Engineer: The target is a DUF1616 domain-containing protein from Candidatus Nomurabacteria: MMVNIMLKVNFFHICENAILESGTNNVSLINIFENINANNFPAIHPVLRIVVGLENKNPGIYDVELVFLDEKAEILKIPAKVTIGTNGKGNWVHKIISYPIPRELTHQIKLNYEGKTIYTGYLTINNK

The starting design is a 64-residue minibinder: SNDDDGKNNYSLLVEDEEKEQMAKATKKDLKKFVKFFKEEAKKNKDIKLFVFKKVGDGWKKIPV

Predicted structure:
């Protein structure tokens, strides 16, 4: 008998910084944002963090992938190994330095597991 | 009194230059995760592994 196992996203944020509290696994999020202003393209954003809370009833190490794209092209692809603990939860912070912004188009940030997109985030790009 | 009655009394922090992750575990599953990440650290020297044990209402860093 096989149990249908789904990797669930409990939260997904884009922020300037994040702190994982030792022991408790609580997360503090610093400057959550959903858009970036740029006045020339291509541009870069110096640093941002993707913060993800994951859930599955089976503890283990899960191979996931972040894919960043706009409507014209893939921007970044970042594989990662994420641990789901015995309480069914795992928290993950991924820092990206010099985040690329090729054009004034909204970015989709897809979290993939086993060839499926389990979450899609959005980052709006404004020409200002 | 008992350290490992199947309770989530341990916490694992794994980090490198770009990534941080945390998870809670029983003692039994902690041993499996530590073994795995020690092997990963042989492949990637930037990986750091920290373990915490629940002591009363707080958490204490313990040797890996």

Where do they meet?

Analyst: Binder strand 2 and its flanking loops form backbone hydrogen bonds with target Thr86, Asn91, Val93 and Lys95. Binder helix 1 covers the patch around target Ile61, while strands 1, 3 and 4 meet the target's Ser22 to Asn25 loop. All structures and binding effects here are computed, not measured.

Engineer: What about F37R with E40W?

Analyst: In helix 1, Phe37 rests on target Ile61 and Glu40 grazes target Lys81. The mutant is predicted to bind far worse, with no reliable pose. Charge beside a hydrophobic patch may be costly, but either edit could be responsible.

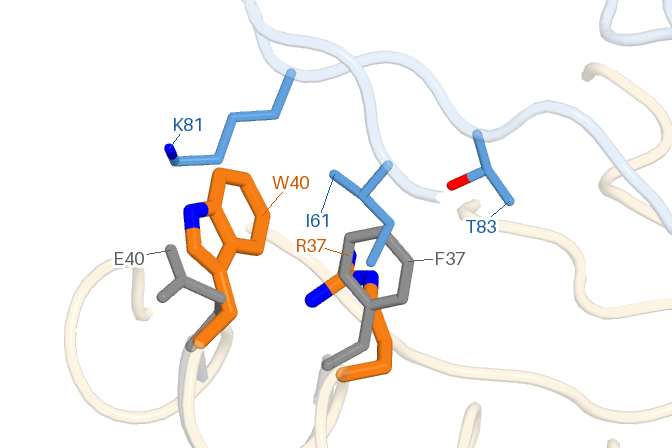
F37R and E40W overlaid on the earlier pose near target Ile61, Lys81 and Thr83, with old side chains gray, new ones orange and target residues blue. In every panel, a dashed line is a polar contact in that particular model; the description keeps to bonds found in a majority of the models.

Engineer: And K19H, in strand 2?

Analyst: Lys19 hydrogen-bonds to the target's Lys81 backbone and lies against its Trp92. Predicted binding is essentially unchanged. Histidine keeps that packing and bonds to target Trp92 instead, apparently an even trade.

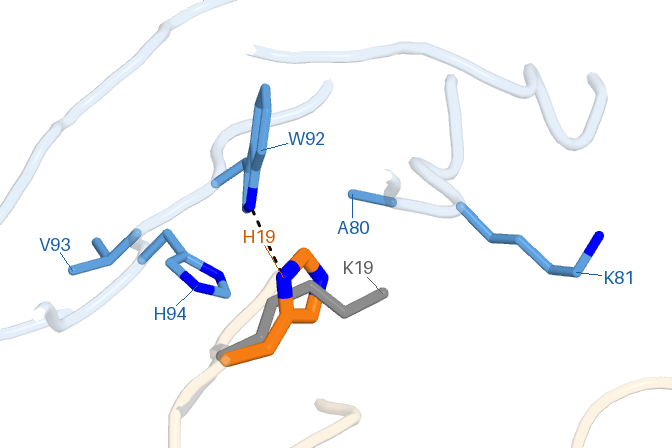
K19H near target Lys81, Trp92 and His94.

Engineer: What does L13Y do?

Analyst: Leu13, in strand 1, has no consistent target contact. The mutant scores about level with the current lead. Tyrosine only brushes target Leu20, and contacts gained and lost elsewhere may cancel.

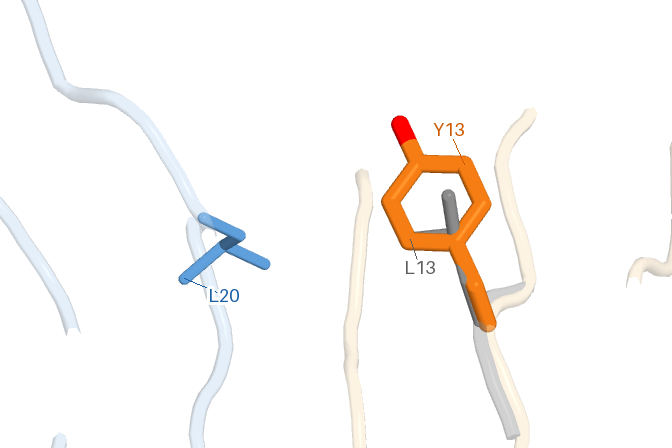
L13Y near target Leu20.

Engineer: How about E20Q?

Analyst: Glu20, in strand 2, pairs backbone to backbone with target Val93. The edit is computed to be roughly neutral. Glutamine keeps that bond, which suggests the backbone matters more here than the charge.

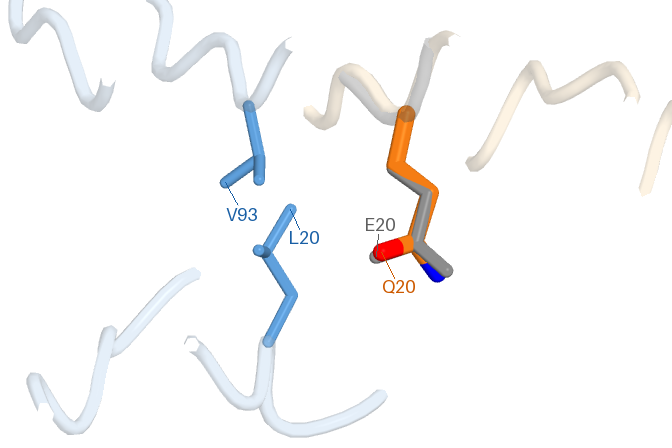
E20Q near target Leu20 and Val93.

Engineer: And F37N with F52I?

Analyst: Phe37 meets target Ile61, and Phe52, in strand 3, covers target Ser22 and Gly23. Predicted binding is greatly reduced, and no dependable pose emerges. Removing two aromatic rings plausibly weakens both patches, though their shares cannot be separated.

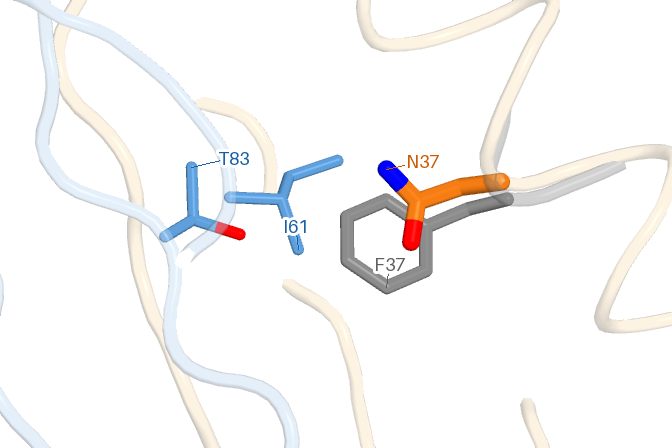
F37N overlaid on the earlier pose near target Ile61 and Thr83.

Engineer: What happens with N8H and D29L?

Analyst: The binder's loop residue Asn8 sits against target Thr86 and Asn87, while Asp29, in helix 1, skims target Pro59 and Thr86. The pair is predicted to impair binding severely. The mutant cannot be placed confidently, so contacts offer no explanation.

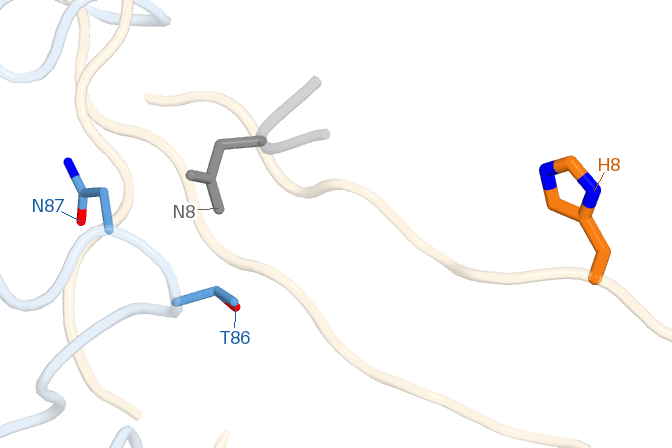
N8H overlaid on the earlier pose near target Thr86 and Asn87.

Engineer: And A25L with N44D?

Analyst: Ala25, in strand 2, lightly touches target Thr86, and the binder's loop residue Asn44 has no lasting contact. This mutant scores far below the current lead, with an uncertain pose. Leucine might crowd the interface, but the new charge could also contribute.

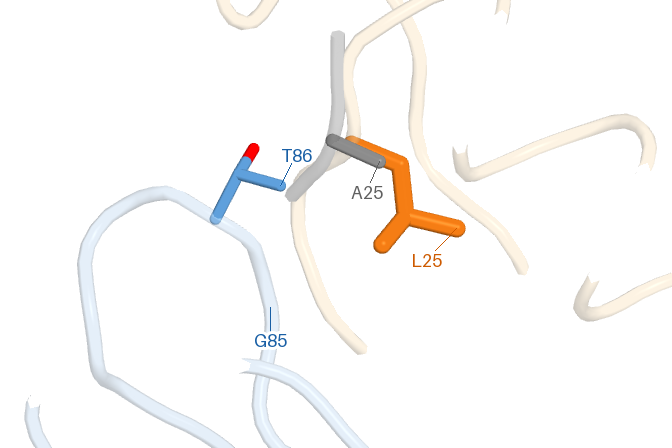
A25L near target Gly85 and Thr86.

Engineer: What about W59Q, in strand 4?

Analyst: Trp59 lies over target Gly23 and Thr24. The edit is computed to be strongly unfavorable, leaving no trustworthy pose. Glycine exposes backbone that a flat ring can cover, and glutamine probably cannot replace that surface.

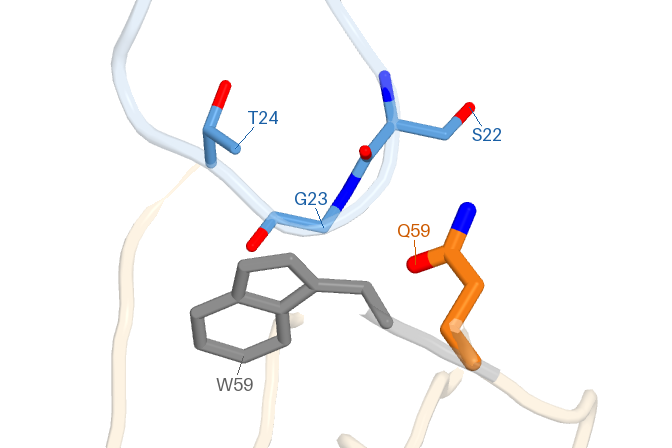
W59Q near target Ser22, Gly23 and Thr24.

Engineer: How does F33H fare?

Analyst: Phe33, in helix 1, spans target Gly60, Ile61, Thr83 and Gly85. The mutant is predicted to bind much worse. Histidine retains only target Gly60 and Thr83, and binder Phe37 loses target Ile61. The smaller, more polar ring seems to fill this patch poorly.

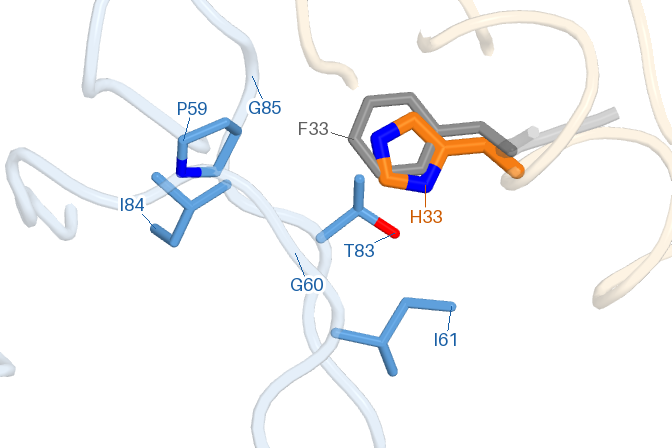
F33H near target Gly60, Ile61, Thr83 and Gly85.

Engineer: And E18L?

Analyst: Glu18, in the loop before strand 2, shares a backbone hydrogen bond with target Lys95. Predicted binding is sharply reduced, with no reliable placement. Leucine could make the same bond, so lost attraction to the lysine is a possible cause, although no salt bridge is modelled.

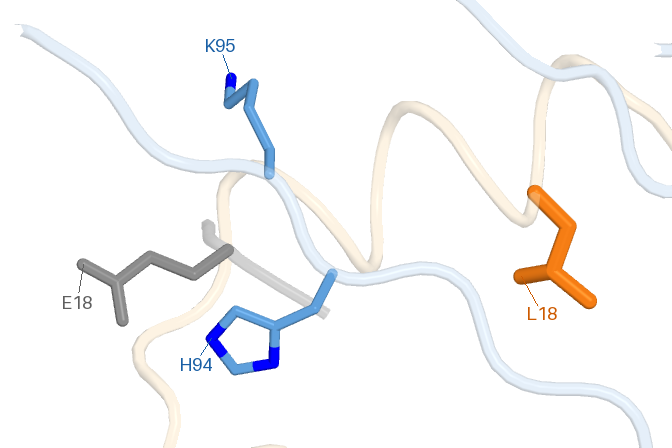
E18L overlaid on the earlier pose near target His94 and Lys95.

Engineer: What does A25G do?

Analyst: Ala25 has just that light touch on target Thr86. The edit is predicted to impair binding greatly. Glycine keeps the touch, but other contacts shift, with binder Phe33 losing target Gly85. Added flexibility may unsettle the strand. Together with the leucine mutant, this suggests alanine suits the spot.

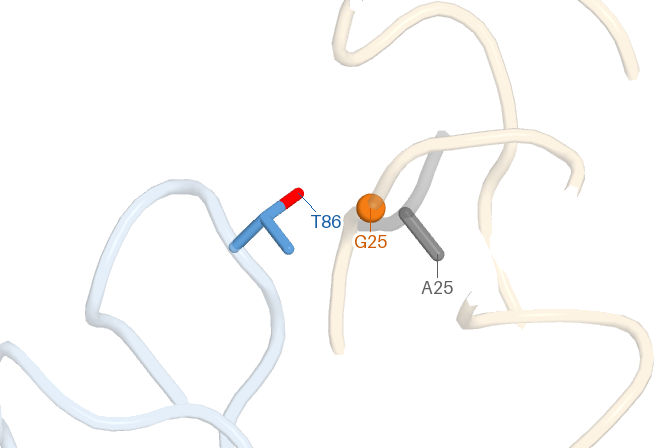
A25G near target Thr86.

Engineer: And S11A, in strand 1?

Analyst: Ser11 touches target Gly23 and hydrogen-bonds to its backbone and to target Asn25. The mutant scores below the current lead. Alanine keeps the packing but has no hydroxyl for either bond. Each bond lapses singly in a neutral mutant, so losing both may be what matters.

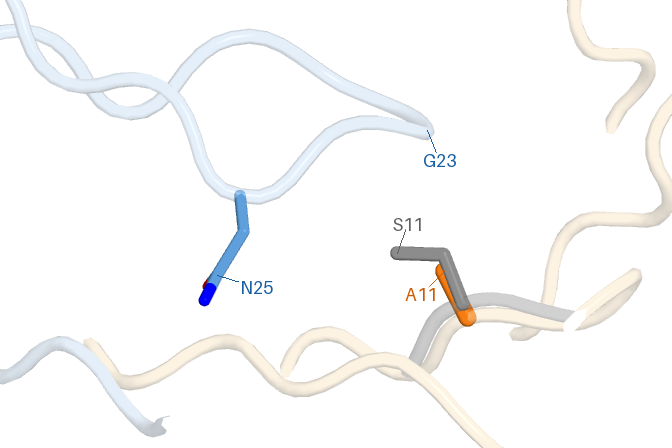
S11A near target Gly23 and Asn25.

Engineer: What about K24E with T26N?

Analyst: Lys24, in strand 2, contacts target Thr24, and Thr26, in the following loop, contacts target Thr86. Both bond to that Thr86 through their backbones. The pair is predicted to improve binding, and this mutant becomes the current lead. Both bonds persist, binder Glu24 now lies against target Asn25, and binder Phe33 reaches target Pro59, though binder Asn8 loosens from target Asn87. The fit may be better overall, but neither edit can be credited alone.

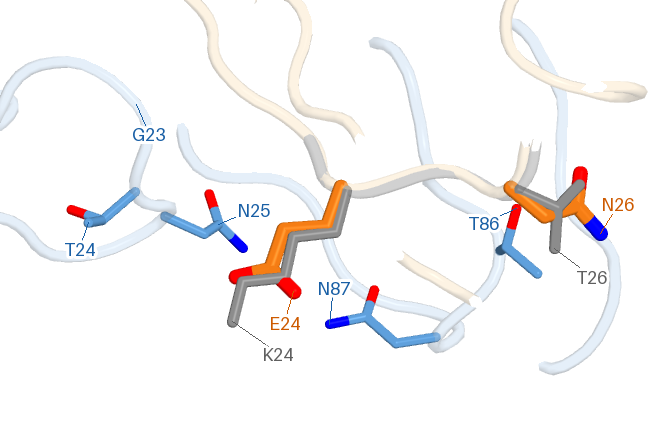
K24E and T26N near target Thr24, Asn25 and Thr86.

Engineer: How about N8I?

Analyst: Binder Asn8 now only grazes target Thr86 and Asn87. Predicted binding is improved, and the edit is carried forward. Isoleucine settles against both, probably because its branched, nonpolar side chain offers more packing surface to their carbon atoms.

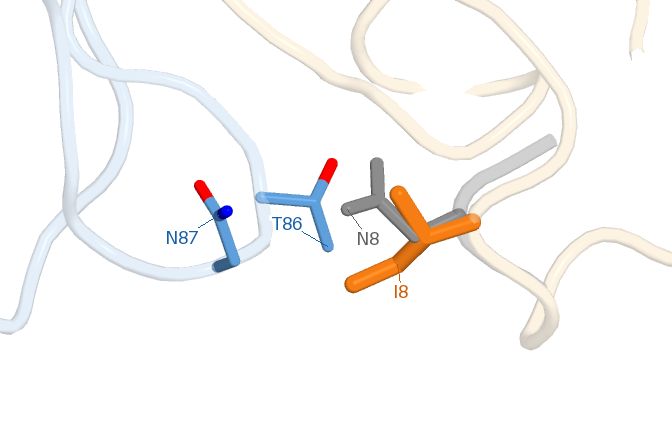
N8I near target Thr86 and Asn87.

Engineer: And E18T with K19L?

Analyst: Binder Glu18 touches target His94 and pairs with the target's Lys95 backbone, while binder Lys19 engages target Lys81 and Trp92. The mutant scores far below the current lead and has no dependable pose. Both mutants lacking Glu18 fare badly, hinting that it matters, though K19L may share the blame.

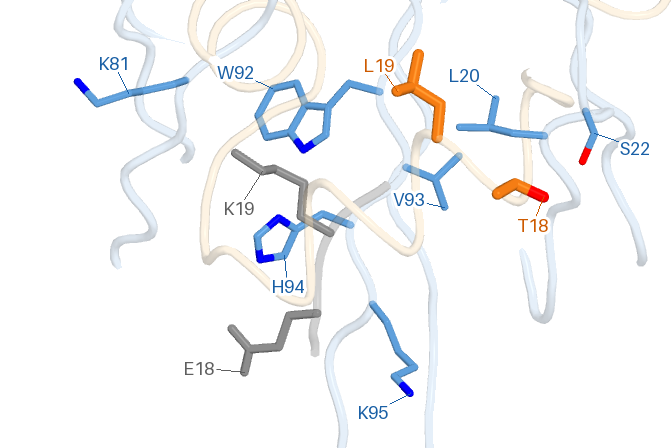
E18T and K19L overlaid on the earlier pose near target Lys81, Trp92, His94 and Lys95.

Engineer: What does F37W do?

Analyst: Binder Phe37 contacts only target Ile61. The edit is computed to be favorable and joins the current lead. Tryptophan keeps that contact, reaches target Lys81 and hydrogen-bonds to target Thr83. Binder Glu40 also settles against target Lys81, while binder Phe33 leaves target Ile61. The indole probably helps by combining a broad aromatic face, which arginine and asparagine lack, with a hydrogen-bond donor.

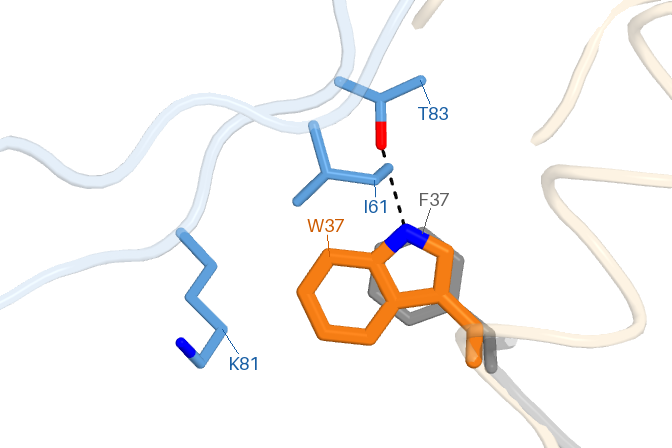
F37W near target Ile61, Lys81 and Thr83.

Engineer: And I8L with L13F?

Analyst: Binder Ile8 rests on target Thr86 and Asn87, and binder Leu13 brushes target Leu20. Predicted binding is about the same, so neither edit is kept. Leucine preserves the loop contacts and phenylalanine presses on target Leu20, but binder Ser11 loses its bond to target Gly23, perhaps offsetting any gain.

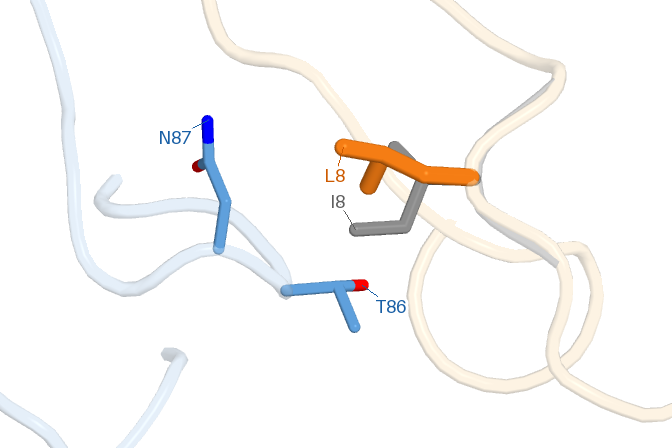
I8L near target Thr86 and Asn87.

Engineer: How about K61Q?

Analyst: Lys61, in binder strand 4, makes no regular target contact. The mutant scores about level with the current lead, which stands. Glutamine makes none either, so the position likely lies outside the interface.

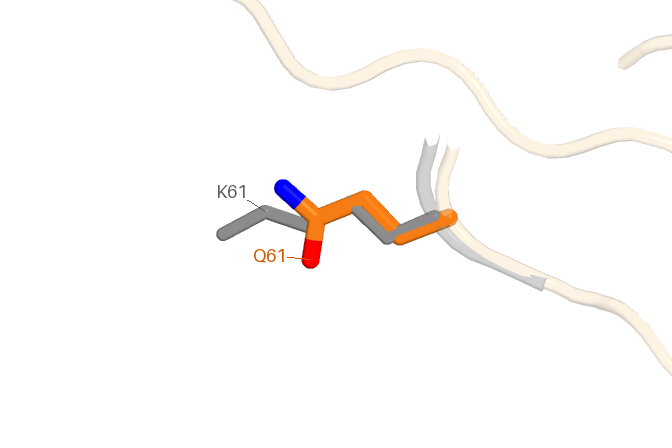
K61Q, with no target residue close enough to draw.

Engineer: Which design is best overall?

Analyst: The one carrying N8I, K24E, T26N and F37W, which has a confidently modelled interface and is predicted to bind far better than the start: SNDDDGKINYSLLVEDEEKEQMAEANKKDLKKFVKFWKEEAKKNKDIKLFVFKKVGDGWKKIPV

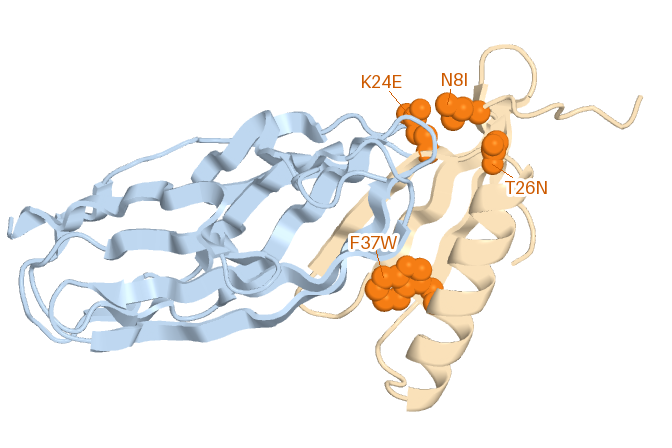
The final complex, with the target pale blue, the binder pale orange and side chains that differ from the start as orange spheres.

Engineer: What does this target want from a binder?

Analyst: The predictions favor backbone pairing from binder positions 18, 20, 22 and 24 to target Lys95, Val93, Asn91 and Thr86, supported by two aromatic patches. Binder Phe33, Phe36 and Trp37 cover the surface around target Ile61 and Thr83, while binder Phe52 and Trp59 cover the loop around target Gly23.

Elsewhere on the binder, they favor an aliphatic side chain at 8, serine's hydroxyl at 11, glutamate at 18, alanine at 25, and Glu24 together with Asn26. Positions 13, 19, 20 and 61 tolerate some change. They argue against polar replacements for the interface aromatics, giving up Glu18, and glycine or possibly added bulk at 25.